# Designing a minibinder against a DUF86 domain-containing protein

The target is a DUF86 domain-containing protein from the DPANN group.

Target sequence: MKKSSLFDDLHRYLADLDEMLPEEDEFLASKMNQYSVSMVMMNIINTCIDIAHEIIARKKLGYPGTYREAFTLLAKNKIISVPLSKKMMALVGLRNILAHEYGEVNLELLYEQASDLLFINDYIKSAAALSQKVFS

Starting binder sequence: MDPNLSPEERHEWIRANIDDVIERLREYAGGNPLLRRTADFFEELAASGELTEDDLKEIDLLYRLITP

The predicted pose of the binder on its target:
């Protein structure tokens, strides 16, 4: 295999975020750090969505009309828990805010979100376990 | 919205003021189609009486993110 998997990409982005996220005071004072963290968070969230779409397509679970519906469909098919799917759907909302180029965002709350992504490890475990069955 | 409200109090406020929350999302979105679709989605849920607590959690996060 010569290309990285979506899971490899997601692990790399999570490691990048961990490395670049400073203490809150430093984050609030550095516009460059704010942009870098925002970009990596968008990559994290987009990769989570891509993984969901791959599972849905390969298991033929339907045709989600929105990114949010992708996570609902995973929960409906018991690939992830309902509580976990709700956390993933909230990330879609965050992704849409981060993709908006012209609006200011509450930086203290963004920092809080960037600091609270450990639940994505649970998503990776659930998706990877079923991905072995789906992708193999 | 009062920043000192508990999560449950914020959800109650959002339900009571949902039209204002959606209007704020639309103002923030401008011409951005993804954010406008998000506002339209929540407007449809509110009109049908289908806003769940989990929907309110998402709306609360978005509203606070766009309110500096």
């Amino acid at each position: 295999m010569k290309k990285s998997s979506l899971f490899d990409d997601l692990h790399r982005y999570l490691a990048d975020l961990d490395e670049m996220l400073p203490e809150e005071d430093e984050f609030l004072a550095s516009k460059m750090n704010q942009y870098s963290v925002s970009m990596v968070m968008m990559n994290i969230i987009n990769t989570c969505i891509d993984i969901a779409h791959e599972i849905i397509a390969r298991k033929k679970l339907g045709y989600p009309g929105t990114y949010r519906e992708a996570f609902t469909l995973l929960a409906k098919n018991k690939i992830i828990s309902v509580p976990l799917s709700k956390k993933m759907m909230a990330l879609v909302g965050l992704r849409n805010i981060l993709a908006h180029e012209y609006g200011e965002v509450n930086l203290e709350l963004l920092y809080e979100q960037a600091s609270d992504l450990l639940f994505i490890n649970d998503y990776i475990k659930s998706a990877a376990a079923l991905s072995q069955k789906v992708f193999s | 919205m009062d920043p000192n409200l508990s999560p449950e109090e914020r959800h109650e406020w959002i339900r009571a003021n949902i039209d204002d929350v959606i209007e704020r999302l639309r103002e923030y979105a401008g011409g951005n189609p993804l954010l406008r679709r998000t506002a339209d989605f929540f407007e449809e849920l509110a009109a049908s009486g289908e806003l769940t607590e989990d929907d309110l959690k998402e709306i609360d996060l978005l509203y606070r993110l766009i309110t500096p």

All structures and effects on binding described here are computed, not measured, and may be mistaken.

## 1. What does L65I do in the binder's third helix?

L65I is predicted to be neutral, and the parent sequence stays as it is. The original leucine rests against the target's I97, V105 and L109, and its backbone hydrogen-bonds to that of N106. Isoleucine is similarly hydrophobic but branches closer to the backbone. The variant has no reliable docked structure, so whether it keeps these contacts is unknown.

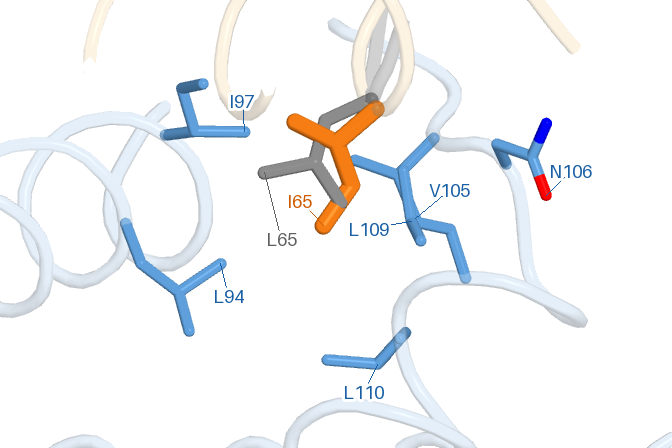
L65I near the target's I97, V105, N106 and L109, with the old side chain gray, the new one orange and target residues blue. Throughout, dashed lines are the polar contacts of just the one model drawn; the description keeps to bonds found in a majority of the models.

## 2. How do L34Y and R64L fare together?

The variant ranks lower and is set aside. In the parent sequence, L34 in the second helix lies against the target's N96, while R64 in the third touches L109 and makes a backbone hydrogen bond with N106. The substitutions add a bulky ring and remove a positive charge. Either could be responsible, and the variant's placement is too uncertain to say which.

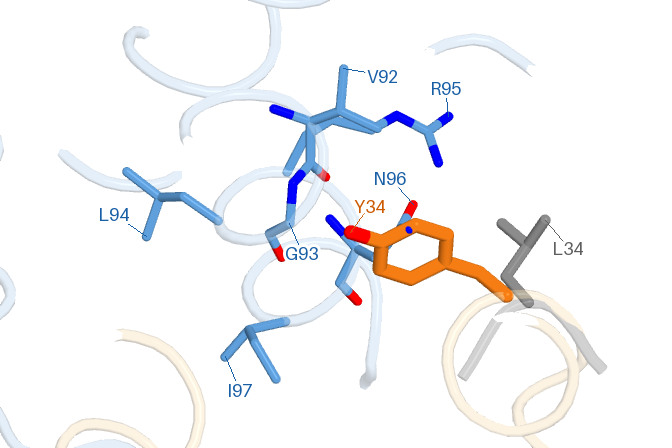
L34Y, overlaid on the parent's pose, near the target's G93, N96 and I97.

## 3. What follows from E58I in the third helix?

E58I is expected to reduce affinity and is dropped. The binder's glutamate forms a salt bridge with the target's R68 and sits against A90. No dependable pose emerges for the variant, but isoleucine cannot pair with arginine, so the missing charge is a plausible cause.

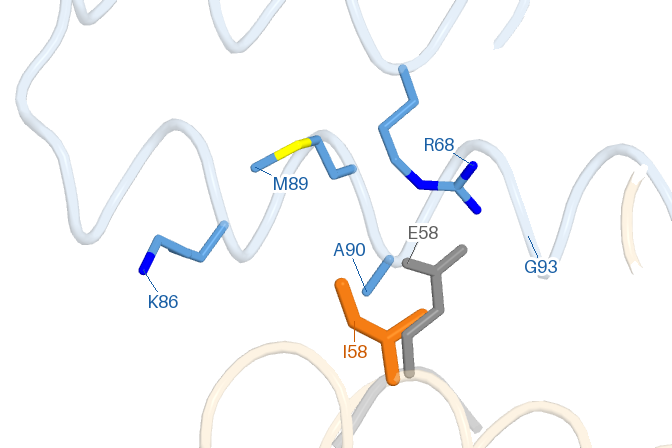
E58I, overlaid on the parent's pose, near the target's R68, M89 and A90.

## 4. What is the effect of pairing R36H with E58D?

This pair is predicted to be deleterious, so the parent sequence stands. The binder's R36, in the second helix, has no consistent contact with the target. Aspartate at 58 keeps the negative charge but is one carbon shorter, and may struggle to reach the target's R68. That remains a guess, with two substitutions and no trustworthy model of the complex.

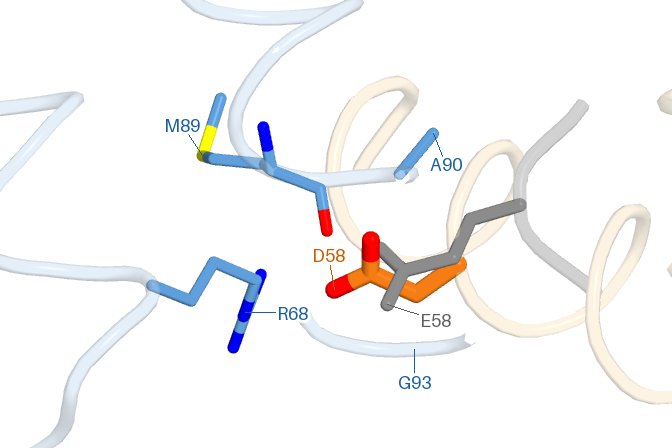
E58D near the target's R68, M89, A90 and G93.

## 5. How does the third helix respond to L61R?

L61R is predicted to diminish binding and is not kept. The binder's leucine packs against the target's L109 and Q113. Arginine would bring a charge to a largely nonpolar contact, where shedding its surrounding water could be costly. The variant's pose is unresolved, so this is an inference from the parent.

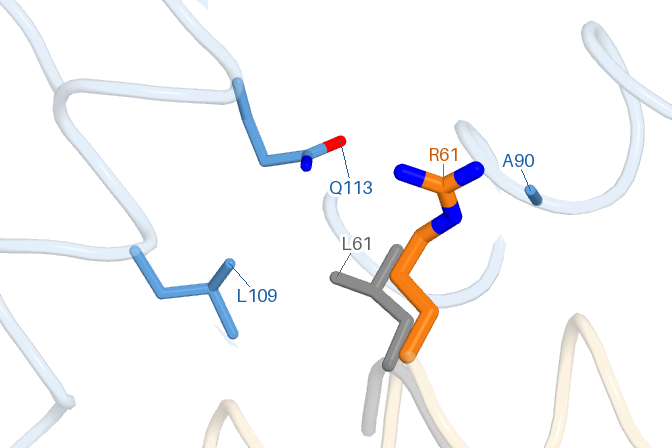
L61R, overlaid on the parent's pose, near the target's A90, L109 and Q113.

## 6. What happens with I66Q, near the binder's C-terminus?

I66Q ranks below the parent sequence and is discarded. The binder's isoleucine meets the target's I97, one hydrophobic side chain against another. A polar glutamine probably covers that surface less well, although the variant cannot be placed with confidence.

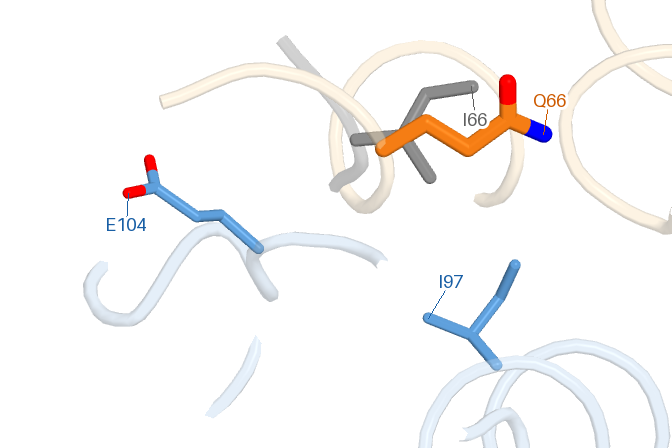
I66Q near the target's I97 and E104.

## 7. How does E58M compare with the parent sequence?

Affinity is expected to fall with E58M, and glutamate stays. Methionine has similar length and flexibility but no charge to offer the target's R68. The docking is again uncertain. Taken with the isoleucine and aspartate variants, the result suggests that this position needs both charge and reach.

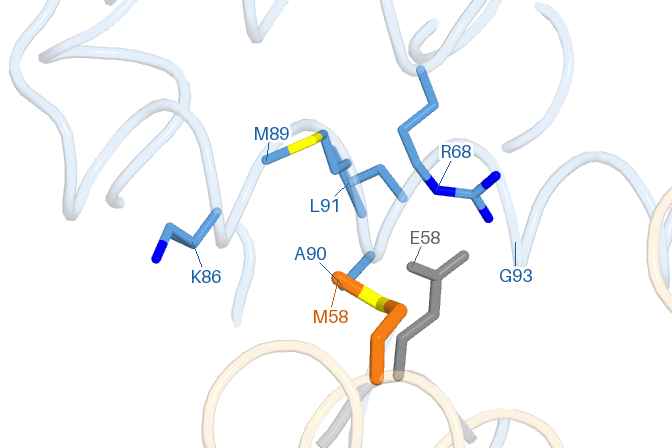
E58M, overlaid on the parent's pose, near the target's R68, M89 and A90.

## 8. What does L61F do in the third helix?

L61F is predicted to boost binding, and this variant becomes the parent sequence. Phenylalanine keeps leucine's contacts with the target's L109 and Q113 and also reaches A90 and L94. The broader ring seems to fill this nonpolar patch more fully, without the charge that arginine brought. Packing on the target's I97 shifts too, as the binder's Y28 gains contact and L35 and L62 lose it.

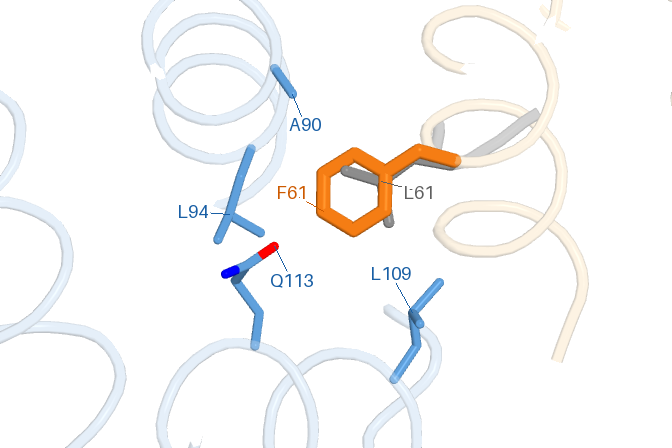
L61F among the target's A90, L94, L109 and Q113.

## 9. What comes of T38D in the second helix?

T38D is expected to enhance affinity greatly and joins L61F in the parent sequence. Threonine only grazes the target's N96, whereas aspartate hydrogen-bonds to it and forms a salt bridge with R68. The likely benefit is that an underused position now complements both polar neighbors.

Elsewhere, the binder's L35 returns to the target's I97, D55 pairs with K86, and E58 packs against A90. The binder's F61 slips away from A90 and L94, and R64 loses its backbone hydrogen bond to N106, so a higher-ranked design need not preserve every earlier contact.

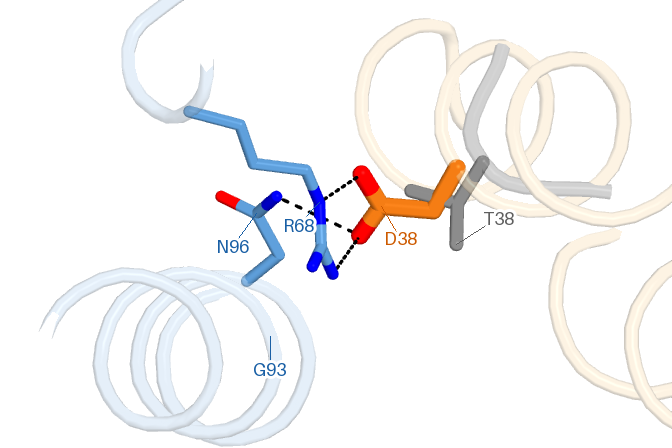
T38D near the target's R68, G93 and N96.

## 10. How do R36H and F41Y fare together in the second helix?

The variant ranks higher, and both substitutions enter the parent sequence. Tyrosine at 41 keeps phenylalanine's packing against the target's R68 and extends to M89. Histidine at 36, like the arginine before it, makes no lasting contact. The contacts point toward the tyrosine, but neither substitution is tested alone, so the gain belongs to the pair.

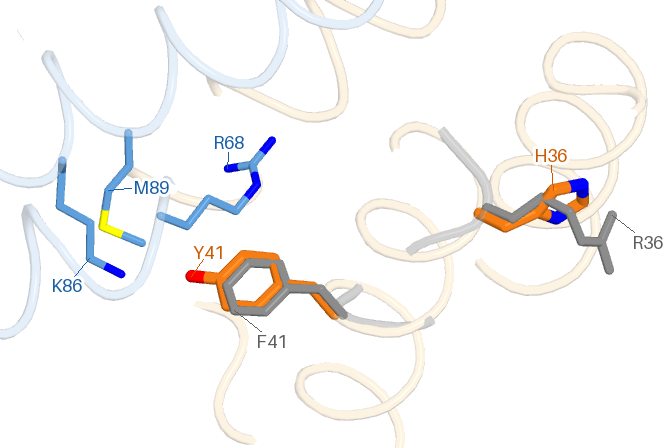
F41Y and R36H, with the target's R68, K86 and M89.

## 11. What happens when Y41L follows?

Y41L is predicted to be deleterious, so tyrosine is retained. Leucine hardly reaches the target's R68 and loses M89, and the salt bridge from the binder's D55 to K86 disappears. Added packing of the binder's Y28 on E104 and L65 on L109 does not compensate. A flat aromatic ring probably suits the arginine's surface better than a shorter, branched chain.

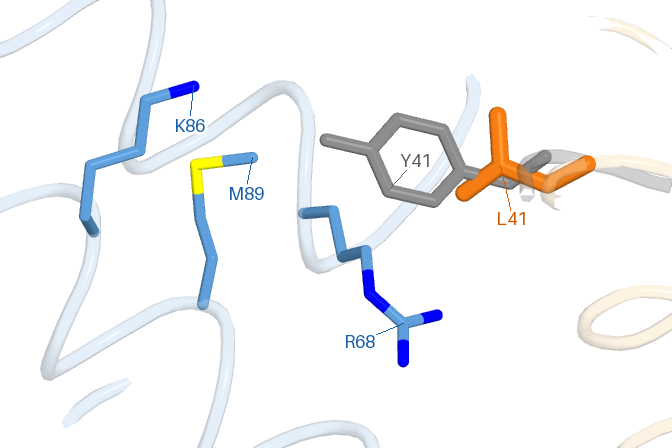
Y41L near the target's R68, K86 and M89.

## 12. What do E58K and L62M do in the third helix?

Together they are predicted to diminish binding sharply, and neither is kept. Lysine puts a positive charge where glutamate pairs with the target's R68, while methionine replaces a leucine lying over G93. Repulsion would fit the other results at position 58, but the variant yields no credible pose and a contribution from L62M cannot be excluded.

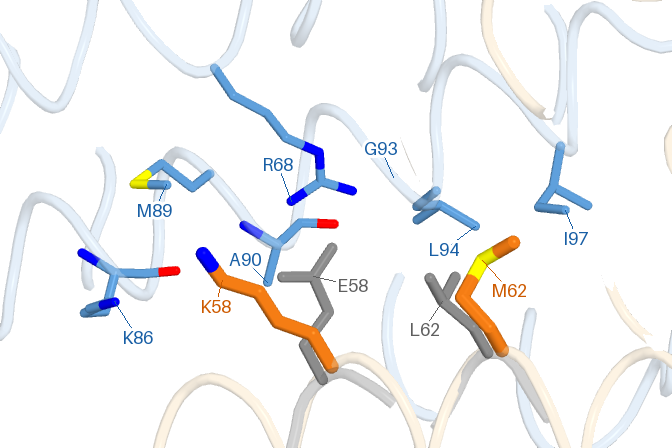
E58K and L62M, overlaid on the parent's pose, near the target's R68, A90 and G93.

## 13. How does the combination of L34Q and L65A perform?

It ranks far lower, leaving the parent sequence unchanged. Glutamine at 34 still touches the target's N96 and adds Y67. Alanine at 65 keeps the backbone hydrogen bond to N106 and touches L109, but gives up leucine's packing on I97, V105 and N106.

The binder also gains contacts from R37 to the target's T66, Y41 to K86 and F42 to R68. These may be poor compensation for lost hydrophobic packing, though L34Q could share responsibility.

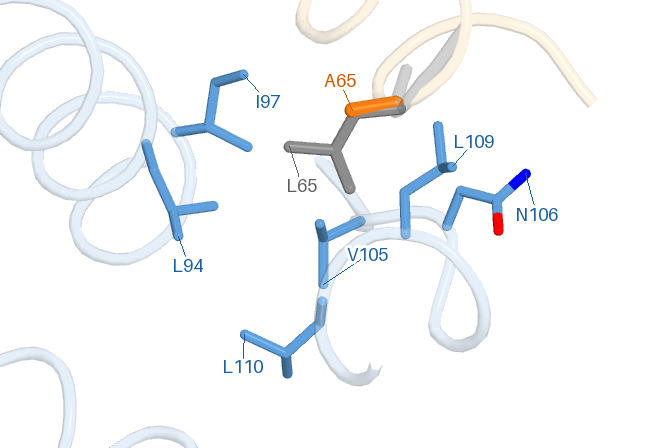
L65A near the target's I97, V105, N106 and L109.

## 14. What does L25F do in the first helix?

Predicted binding is essentially unchanged, and L25F is not adopted. The binder's leucine only brushes the target's I97, and phenylalanine finds no stable contact. The binder's F61 regains the target's L94, without evident benefit. Position 25 seems too peripheral for the extra bulk to help.

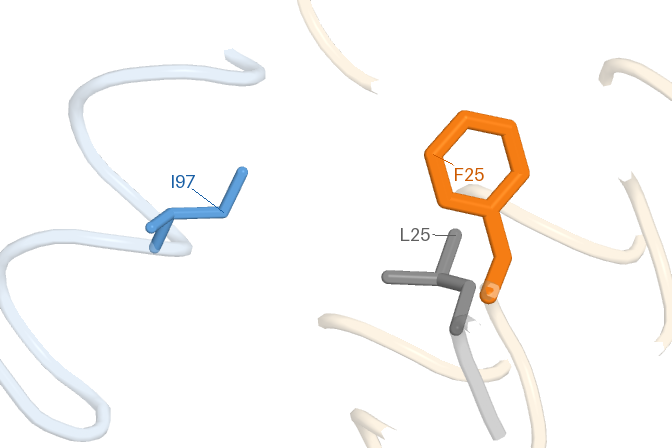
L25F with the target's I97.

## 15. What results from combining L35H and L62T?

A large reduction in affinity is expected, and the variant is dropped. Histidine at 35 keeps the target's N96 and I97 but loses H100. Threonine at 62 leaves G93 and barely meets R68. The binder's Y28 also loses its hydrogen bonds to H100 and E104, and L65 leaves V105.

New contacts from the binder's Y41 to K86, E58 to M89 and F61 to A90 do not offset this. Making both leucines polar appears to loosen the hold on the target's loop around H100, but their separate effects are unknown.

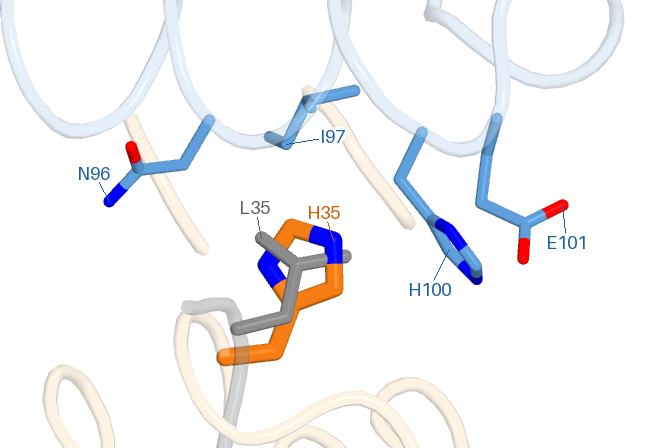
L35H near the target's N96, I97 and H100.

## 16. How does the second helix respond to D38K with F42Q?

The pair is predicted to be strongly deleterious and is not carried forward. Lysine replaces the aspartate that bonds with the target's R68 and N96, while glutamine replaces a phenylalanine that only skims R68. Charge reversal beside the arginine is a likely cause, consistent with T38D. Without a reliable pose or separate variants, however, F42Q may matter too.

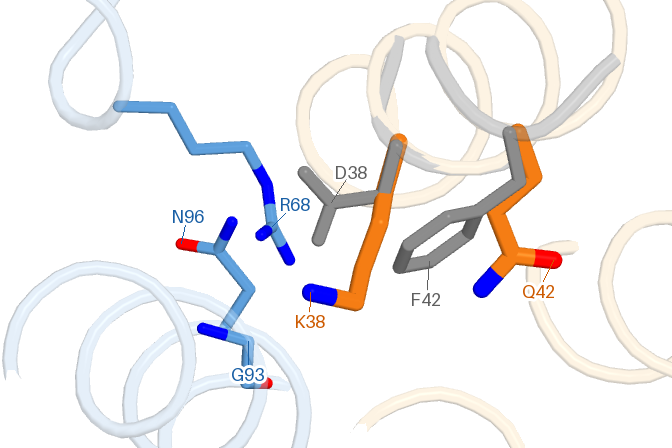
D38K and F42Q, overlaid on the parent's pose, near the target's R68, G93 and N96.

## 17. What is the effect of E12A in the first helix?

E12A ranks level with the parent sequence, which is retained. Neither glutamate nor alanine at this binder position contacts the target consistently, which probably explains why removing the charge matters so little.

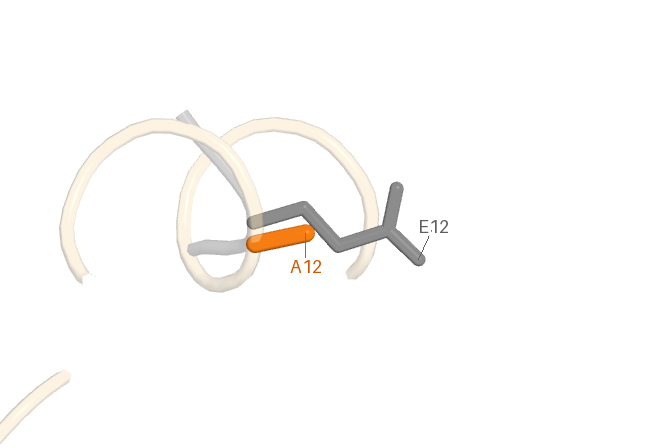
E12A, with no target residue close enough to be drawn.

## What the predictions favor

The best design is variant 10, carrying R36H, T38D, F41Y and L61F. It ranks far above the starting binder, and its interface is modelled with confidence.

Final binder sequence: MDPNLSPEERHEWIRANIDDVIERLREYAGGNPLLHRDADYFEELAASGELTEDDLKEIDFLYRLITP

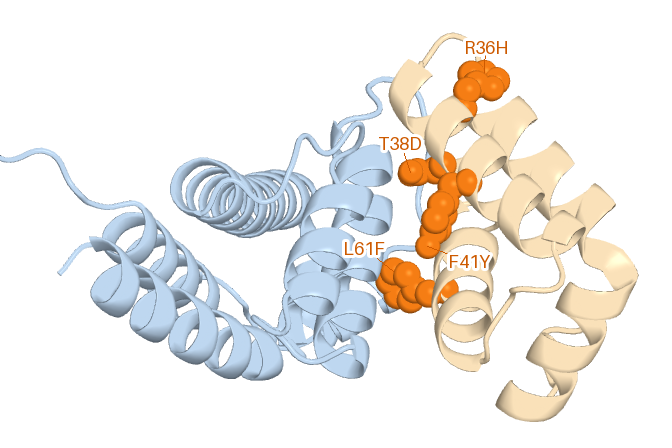
The final complex, with the target pale blue, the binder pale orange and the side chains that differ from the start as orange spheres.

Around the target's R68, the predictions favor negative charge: aspartate at binder position 38, which also hydrogen-bonds to N96, and glutamate at 58. An aromatic side chain at 41 suits the same region, with tyrosine reaching M89. Nearby, the binder's D55 pairs with the target's K86.

Across the target's G93, I97, V105 and L109, the predictions favor hydrophobic side chains: phenylalanine at binder position 61, isoleucine at 66, and leucines at 35, 62 and 65, though the support for those leucines comes from paired substitutions. The binder's Y28, N32 and L65 hydrogen-bond to the target's loop from H100 to N106, and the substitutions never test Y28 or N32.

The predictions argue against positive charge facing R68, removing the acid at 58, leucine at 41, and charged, polar or much smaller side chains in the hydrophobic patch. The changes tried at binder positions 12 and 25 make little predicted difference.